# A minibinder at the sheet and helices of an NYN domain

A phenylalanine sits on one helix of the target, where a strand and a helix of the binder both reach it. It belongs to a broad site of helices, strands and loops on an NYN domain-containing protein from Candidatus Nealsonbacteria bacterium.

Target sequence: MPSPEDLSFLAGFDRIVKEIAREIGEIVDVFIFLPPHLASIYGEDLYRAGFFIIVCPKVRDKAGEQIDTTDETLIRFGQRAIDELNITHLCLGSGDKDFGPLVRRATRKGLKIIIATASQQSLATELITLADRIFFYSPTE

The starting minibinder, 81 residues long: EREREDVVLFFEAGDDDDDHAVALLFALLRLSRSLSPAARRRRRERREEFADLALAFAAENGDDDFRVVVPAPVREDLDDD

Computed backbone of the complex, before any changes:
């Protein structure tokens, strides 16, 4: 049973999707970058829902810690998509500062950037200046 | 001057945000059920192009263990019963 907070995030995201469709355009596809354990749990449901799934293995750094590669893989794939796909808008489901270079590349190619992130606290300052639209799906506190 | 406005969503869910990741994955599942007929048609029209890119990306990173899962076909001619 989803928690009350989970239901709020779901409702917030649902609202954002409707606003994007009304004000900007249709979401023609979704690429989801997941670590293996989440892909194992949710992969079939996401596959049947019609979404691309990129399963991103964990790697060990020089200190021996396991590192999630979802951010890095999204950036590498995103650069290919910006260069090769004929799309008008790229929507990122993250406000992480590591996506700055990707967003700058998209802007140079003439794409508009939509950022959907949980809250203003999860949104990097550089992305505030680069994004054409910003949406927050977390409940306001 | 009226161009297609094609939005592509890139979403990542890392281990660091498991609670938020689960909620957002449920939101994505609901998104698939709420797509307009026009959106489903555009997705079908662009599916092969997007799949080609994803598969080419996977082939170029062949010594990585990541995997690309191409989604199930979208059939507009099927009823949404």
């Amino acid at each position: 049973m989803p928690s009350p907070e989970d239901l709020s995030f779901l409702a917030g995201f649902d609202r954002i999707v409707k606003e994007i469709a009304r004000e900007i355009g249709e979401i023609v596809d979704v690429f989801i970058f997941l670590p293996p354990h989440l892909a194992s749990i949710y992969g079939e449901d996401l596959y049947r829902a019609g979404f691309f799934i990129i399963v991103c293995p964990k790697v060990r750094d020089k200190a021996g810690e396991q590192i999630d590669t979802t951010d890095e893989t999204l950036i590498r794939f995103g650069q290919r998509a910006i260069d090769e796909l004929n799309i008008t808008h790229l929507c990122l489901g993250s406000g992480d500062k590591d996506f700055g270079p990707l967003v700058r590349r998209a802007t140079r190619k003439g794409l508009k950037i939509i950022i959907a992130t949980a809250s203003q606290q999860s949104l990097a300052t550089e992305l505030i200046t680069l994004a054409d639209r910003i949406f927050f799906y977390s409940p306001t506190e | 001057e009226r161009e297609r406005e094609d939005v592509v969503l890139f979403f990542e869910a890392g281990d660091d945000d498991d609670d938020h990741a689960v909620a957002l994955l449920f939101a994505l599942l609901r998104l698939s059920r709420s797509l307009s007929p026009a959106a489903r048609r555009r997705r079908r029209e662009r599916r092969e192009e997007f799949a080609d890119l994803a598969l080419a990306f996977a082939a170029e990173n062949g010594d990585d263990d990541f995997r690309v899962v191409v989604p199930a076909p979208v059939r507009e001619d099927l009823d949404d019963d």

That phenylalanine is target Phe77. The binder's first strand pairs with target strands on both sides, its two helices lie against the surrounding surface, and its second strand runs along target Ile53 to Val55. Residues belong to the binder unless marked as the target's. Every structure and effect here is computed, and none is confirmed by experiment.

## The first strand and its surroundings

Trial 1. In the presence of glycine in place of Leu31 and methionine in place of Phe66, predicted binding appears unaffected. Leu31, on the first helix, rests against target Val17, whereas glycine makes no lasting contact. Loop position 66 trades target Pro57 for target Ile54 and Thr73. Either both old contacts are dispensable or the changes offset each other. The starting sequence remains the working design.

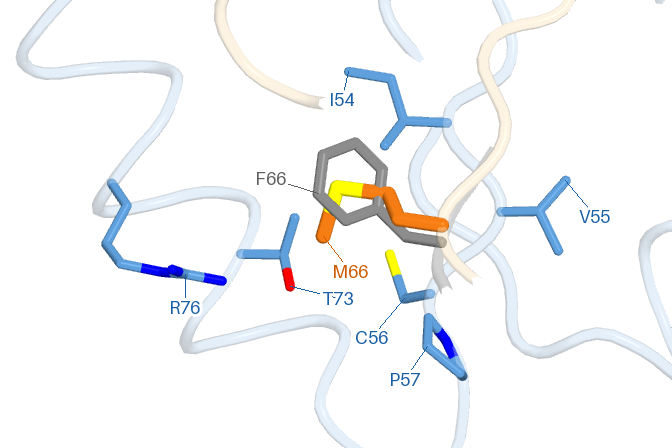
Methionine in place of Phe66 near target Ile54, Pro57 and Thr73, with the old side chain gray, the new one orange and target residues blue. Dashes in these pictures mark polar contacts in a single prediction; the text follows the consensus of the predictions, so the two can differ.

Trial 2. Swap in isoleucine for Val7 and phenylalanine for Leu53, and the design ends up a stronger predicted binder. On the first strand, Ile7 exchanges target Ile20 for target Ile24 and Ile114, keeping its backbone hydrogen bond to target Val28 but losing that to target Glu26. On the second helix, Phe53 meets the same target residues as leucine: Phe77, Arg80, Ala81, Glu84 and Leu85. Larger nonpolar side chains may fill these spaces better, though neither mutation is tested alone. Both enter the working design.

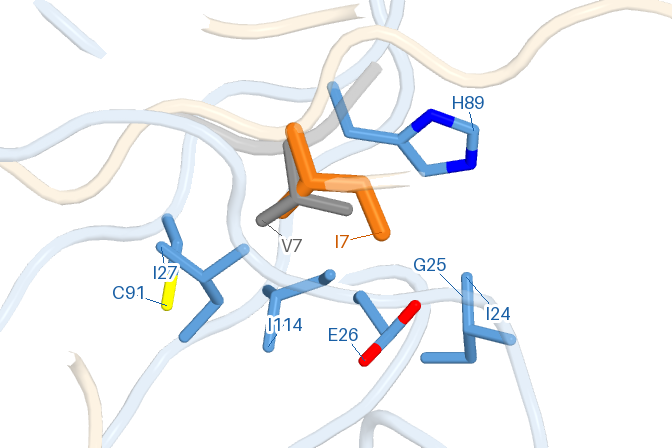
Isoleucine in place of Val7, among target Ile24, Ile27, His89 and Ile114.

Trial 3. Following the introduction of arginine in place of Ile7 and phenylalanine in place of Val8, the binder is expected to bind far less tightly. Its pose shifts: Arg7 finds no stable partner, and Phe8 lies against target Ile27 without valine's backbone bonds to target His89 and Cys91. Neighbouring Asp6 and Leu9 lose backbone pairing too. The charge, the bulky ring or both probably cannot fit along this enclosed strand. Neither is kept.

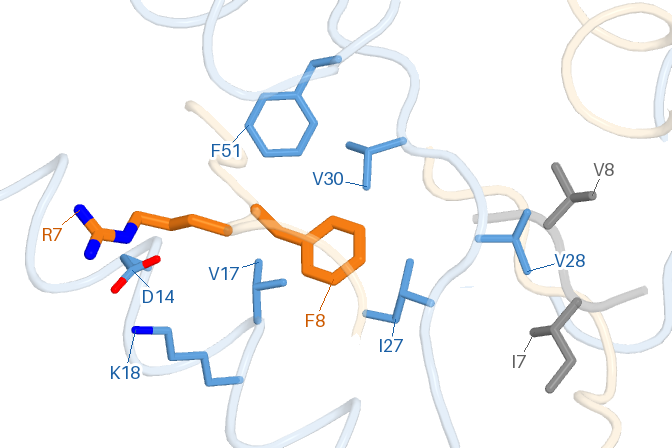
Arginine in place of Ile7 and phenylalanine in place of Val8, with the old binder laid onto the new pose near target Ile27, Val28 and Val30.

Trial 4. If isoleucine is put in place of Leu35 and histidine in place of Phe53, predicted binding is likely to be comparable. Loop position 35 only grazes target Glu26 and Ile27 either way. His53 retains the neighbours of phenylalanine and adds a hydrogen bond to target Glu84, suggesting that this partly charged patch also accepts a polar ring. The working design stays as it is.

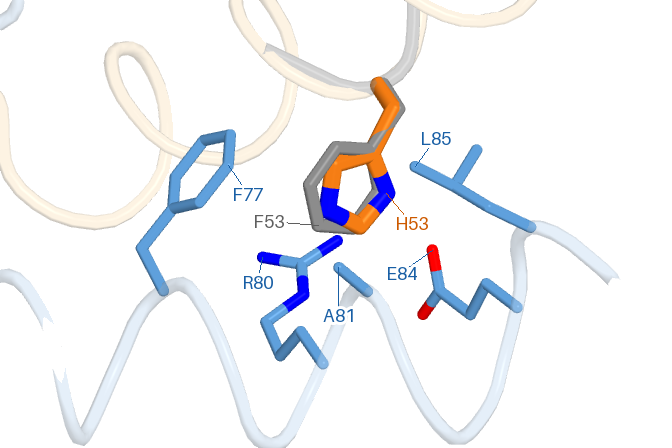
Histidine in place of Phe53, beside target Phe77, Arg80 and Glu84.

Trial 5. Summary for alanine in place of Leu9 and histidine in place of Phe50: a predicted setback. Ala9 preserves the strand's backbone bonds but leaves target Val30, touching target Ile27 instead. His50, on the second helix, gains a hydrogen bond to target Asp29 and loses target Ile87. Both mutations reduce nonpolar surface in largely hydrophobic surroundings, which the new bond apparently cannot repay. Both are dropped.

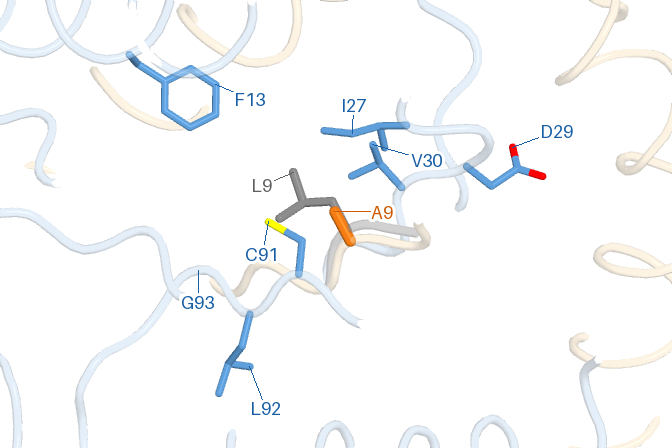
Alanine in place of Leu9, near target Ile27, Val30 and Cys91.

Trial 6. In the variant with arginine in place of Ala13 and threonine in place of Ala51, the binder's modelled hold on the target is unchanged. Position 13, just past the first strand, bonds to target Phe33 through its backbone, which arginine can do equally well. Thr51, on the second helix, leans on target Phe52 as alanine does. Neither is carried forward.

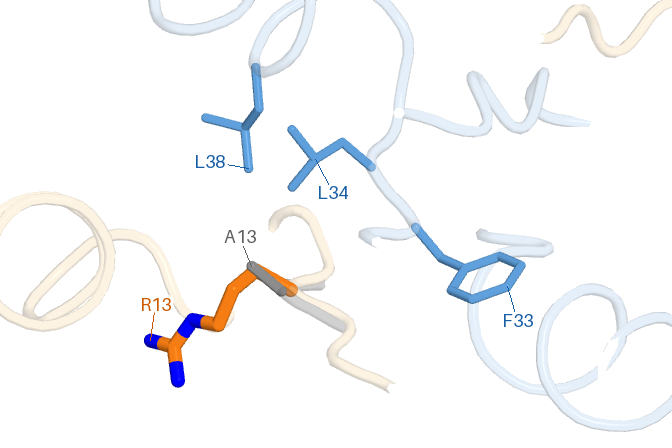
Arginine in place of Ala13, near target Phe33, Leu34 and Leu38.

## The two helices and nearby positions

Trial 7. In the presence of arginine in place of Phe26 and proline in place of Ala72, predicted binding appears enhanced. Position 26, on the first helix, only brushes target Leu10 before, and target Pro2, Leu10 and Tyr42 after. Loop residue Pro72 stays against target Tyr47 but, lacking an amide hydrogen, gives up the backbone bond. The contacts do not readily explain the gain; proline may stiffen the loop, or arginine may suit the interface rim. Both join the working design.

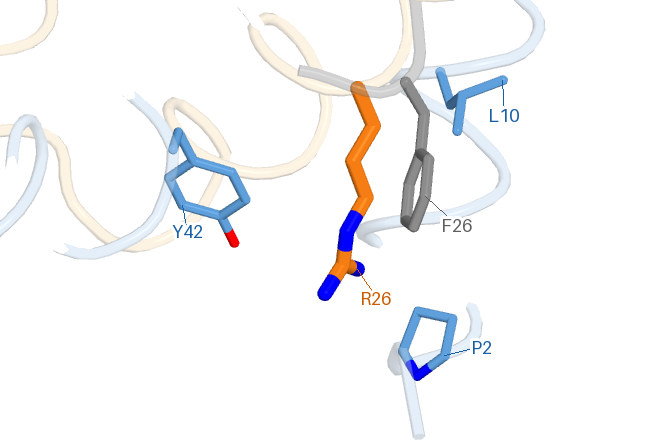
Arginine in place of Phe26, near target Pro2, Leu10 and Tyr42.

Trial 8. Swap in phenylalanine for Leu28 and glutamate for Ser36, and the design ends up a weaker predicted binder. Phe28 keeps the first helix against target Phe13 and Ile32 and also reaches target Val30. In the following loop, Glu36 loses serine's hydrogen bonds to target Glu26. The ring may crowd its pocket, or the two glutamates may repel. Leu28 and Ser36 stay.

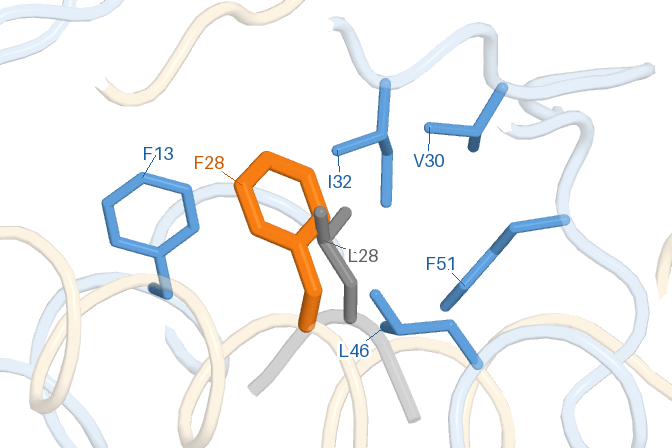
Phenylalanine in place of Leu28, among target Phe13, Val30 and Ile32.

Trial 9. Following the introduction of glutamate in place of Ala54 and aspartate in place of Glu60, the binder is expected to bind far less tightly. Both lie on the second helix, where Asp60 preserves the salt bridge to target Arg80. Ala54 nestles against target Phe52 and Phe77, while Glu54 holds on to neither. The likelier cause is therefore a long, charged side chain where only a methyl group sat between aromatic rings. The working design is unchanged.

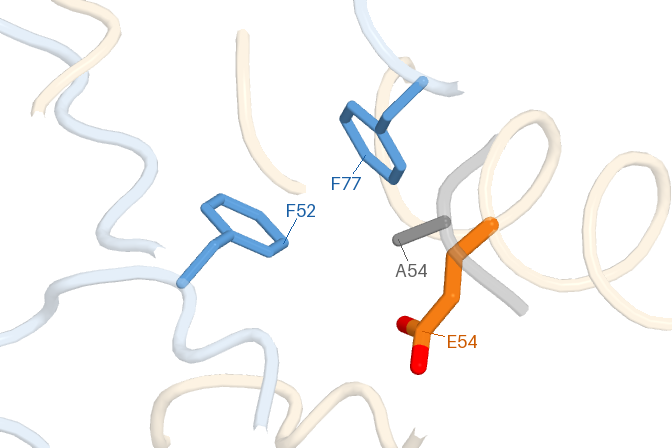
Glutamate in place of Ala54, with target Phe52 and Phe77.

Trial 10. If valine is put in place of Phe11 and aspartate in place of Ala23, predicted binding is likely to be poorer. Val11 maintains the strand's backbone bonds to target Phe31 and Phe33. On the first helix, Ala23 touches target Asp6 and Leu10; Asp23 touches target Phe9 and brings a negative charge close to target Asp6. Repulsion is plausible, though removing the ring at position 11 may also cost something. Neither is kept.

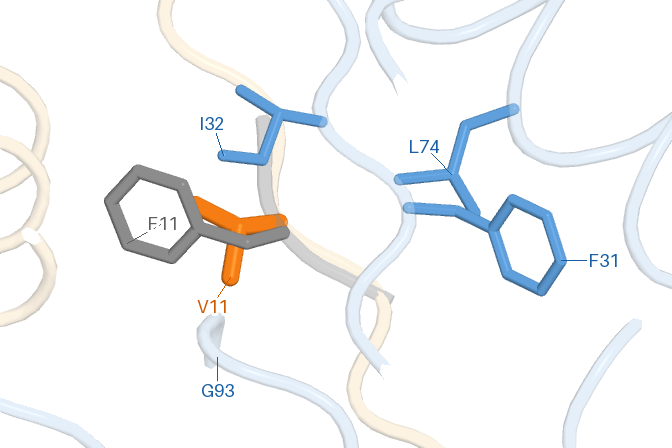
Valine in place of Phe11, near target Phe31, Ile32, Leu74 and Gly93.

Trial 11. Summary for leucine in place of both Phe53 and Asp65: a predicted setback. Leu53 restores the starting residue and meets the same target helix residues as phenylalanine. Loop position 65 makes only glancing contact near target Pro57, before and after. Together with trials 2 and 4, this suggests that a flat ring covers the patch at position 53 better than leucine, although no trial isolates it. Phe53 and Asp65 remain.

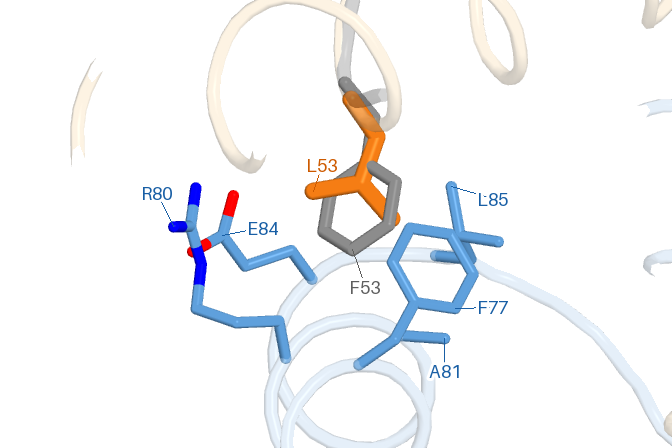
Leucine in place of Phe53, beside target Phe77, Ala81 and Leu85.

Trial 12. In the variant with tryptophan in place of Phe50 and leucine in place of Phe57, the binder's modelled hold is weaker. Along the second helix, Trp50 loses target Phe31 despite its greater size, and Leu57 keeps target Phe77 and Arg80 but loses target Arg76. Tryptophan may sit less deeply than phenylalanine, or leucine may cover too little of the target helix. Both are set aside.

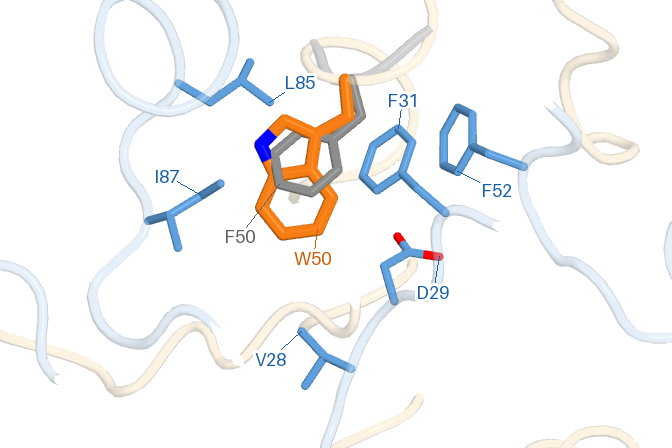
Tryptophan in place of Phe50, among target Asp29, Phe31, Phe52 and Leu85.

Trial 13. In the presence of tyrosine in place of Leu25 and glutamate in place of Ala51, predicted binding appears diminished. Tyr25, on the first helix, keeps target Tyr42 but trades target Leu34 for target Asp45 and Leu46. Glu51 presses on target Phe52, which alanine now only skims. The bulkier residue at 25 or the charge beside an aromatic ring could be responsible. The working design takes neither.

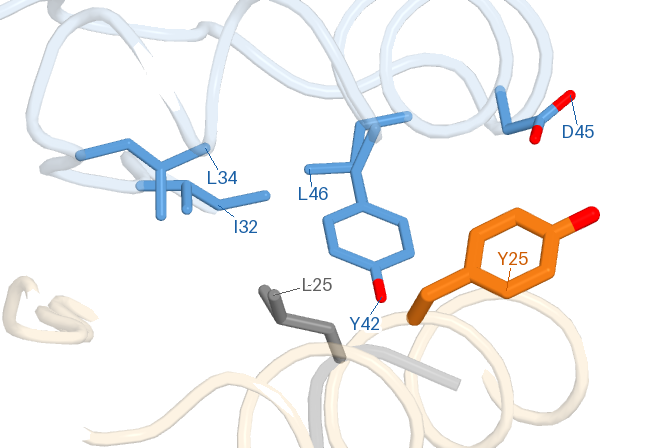
Tyrosine in place of Leu25, near target Leu34, Tyr42, Asp45 and Leu46.

## The central pocket and the interface edges

Trial 14. Swap in lysine for Phe10 and isoleucine for Leu31, and the design ends up a far weaker predicted binder. Phe10 projects from the first strand into a pocket lined by target Phe31, Phe33, Leu74, Phe77, Gly78, Ala81 and Leu90. Lys10 instead forms a salt bridge with target Asp71 and loses the backbone bonds to target Cys91 and Gly93; Asp6 also comes unpaired. Ile31 retains target Val17 but loses target Ile27. The vacated pocket and broken pairing probably outweigh the salt bridge. Both mutations are dropped.

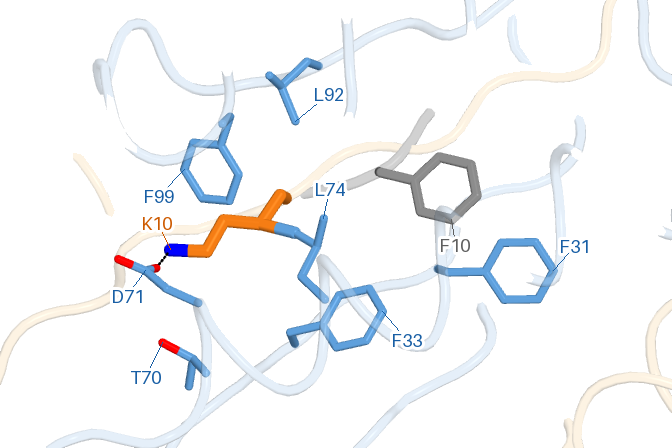
Lysine in place of Phe10, with target Phe31, Phe33, Asp71 and Leu74.

Trial 15. Following the introduction of histidine in place of Glu5 and isoleucine in place of Leu25, the binder is expected to bind about as tightly as the working design. His5, just before the first strand, stays against target His89 and adds a hydrogen bond to the backbone of target Ile24. Ile25 keeps target Tyr42 and exchanges target Leu34 for target Leu46, so losing that leucine contact is unlikely to explain trial 13 by itself. Neither is adopted.

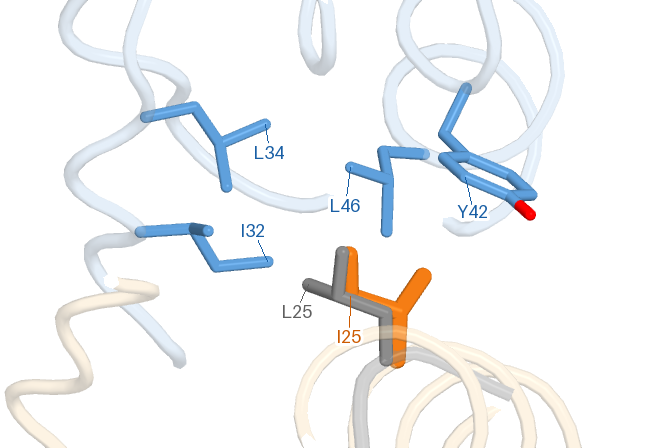
Isoleucine in place of Leu25, near target Leu34, Tyr42 and Leu46.

Trial 16. If valine is put in place of Phe10 and tyrosine in place of Leu31, predicted binding is likely to be poorer. Val10 preserves the backbone pairing and gains target Leu92, but no longer reaches target Phe31, Gly78 or Ala81. Tyr31 keeps target Val17 and bonds to the backbone of target Ile27. A partly filled pocket would fit a milder loss than with lysine, though tyrosine may contribute. Phe10 and Leu31 stay.

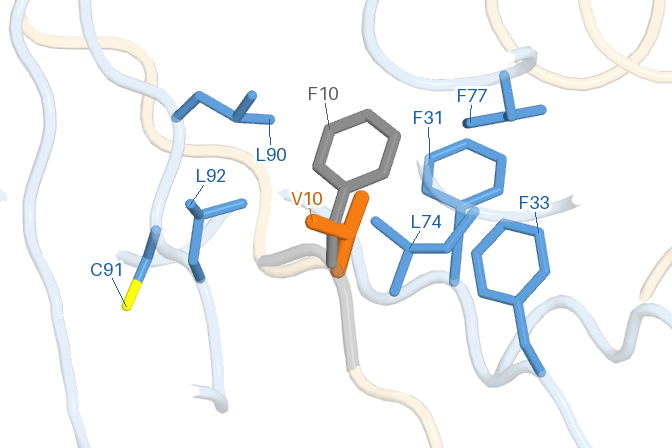
Valine in place of Phe10, among target Phe31, Phe33, Phe77 and Leu90.

Trial 17. Summary for tryptophan in place of Phe57 and alanine in place of Arg67: a predicted neutral change. Trp57 still covers target Phe77 and Arg80, trading target Arg76 for target Thr73. Ala67 maintains the second strand's backbone bond to target Val55 and also rests against it, suggesting that the arginine side chain adds little. The working design is unchanged.

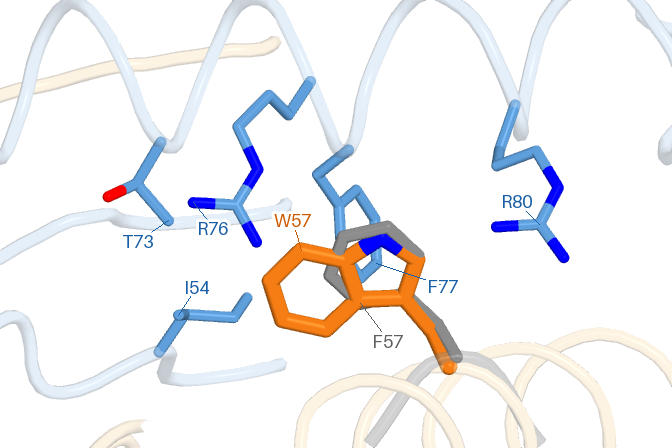
Tryptophan in place of Phe57, beside target Thr73, Arg76, Phe77 and Arg80.

## The whole interface

The best design is that of trial 7, which carries Ile7, Arg26, Phe53 and Pro72. It is predicted to bind far better than the start, and its interface is modelled with confidence.

Final sequence: EREREDIVLFFEAGDDDDDHAVALLRALLRLSRSLSPAARRRRRERREEFADFALAFAAENGDDDFRVVVPPPVREDLDDD

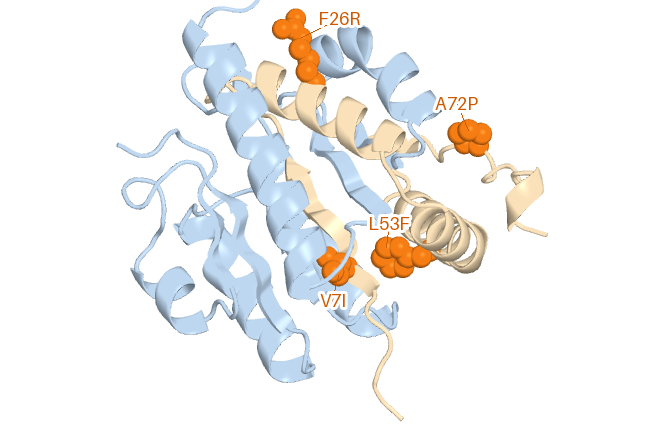
The final complex, with the target pale blue, the binder pale orange and the side chains that differ from the start as orange spheres.

The predictions favor a first strand paired with the target on both sides and carrying well-fitted nonpolar side chains: isoleucine at 7, valine at 8, leucine at 9 and phenylalanine at 10, in the pocket beside target Phe77. On the second helix they favor phenylalanine at 50, rings at 53 and 57, and a small alanine at 54. The first helix fares well with alanine at 23, leucine or isoleucine at 25 and leucine at 28, followed by a loop serine at 36 that bonds to target Glu26. Arg26 and Pro72 help as a pair, while positions 5, 13, 35, 66 and 67 appear tolerant of the changes tried.

Because the mutations come in pairs, these preferences remain inferences. The predictions argue against charges at hydrophobic positions 7, 10 and 54, extra bulk at 8, 28 and 50, and acidic side chains next to target Asp6 or Glu26. They favor keeping the strand pairing and nonpolar packing intact over trading either for a new hydrogen bond or salt bridge.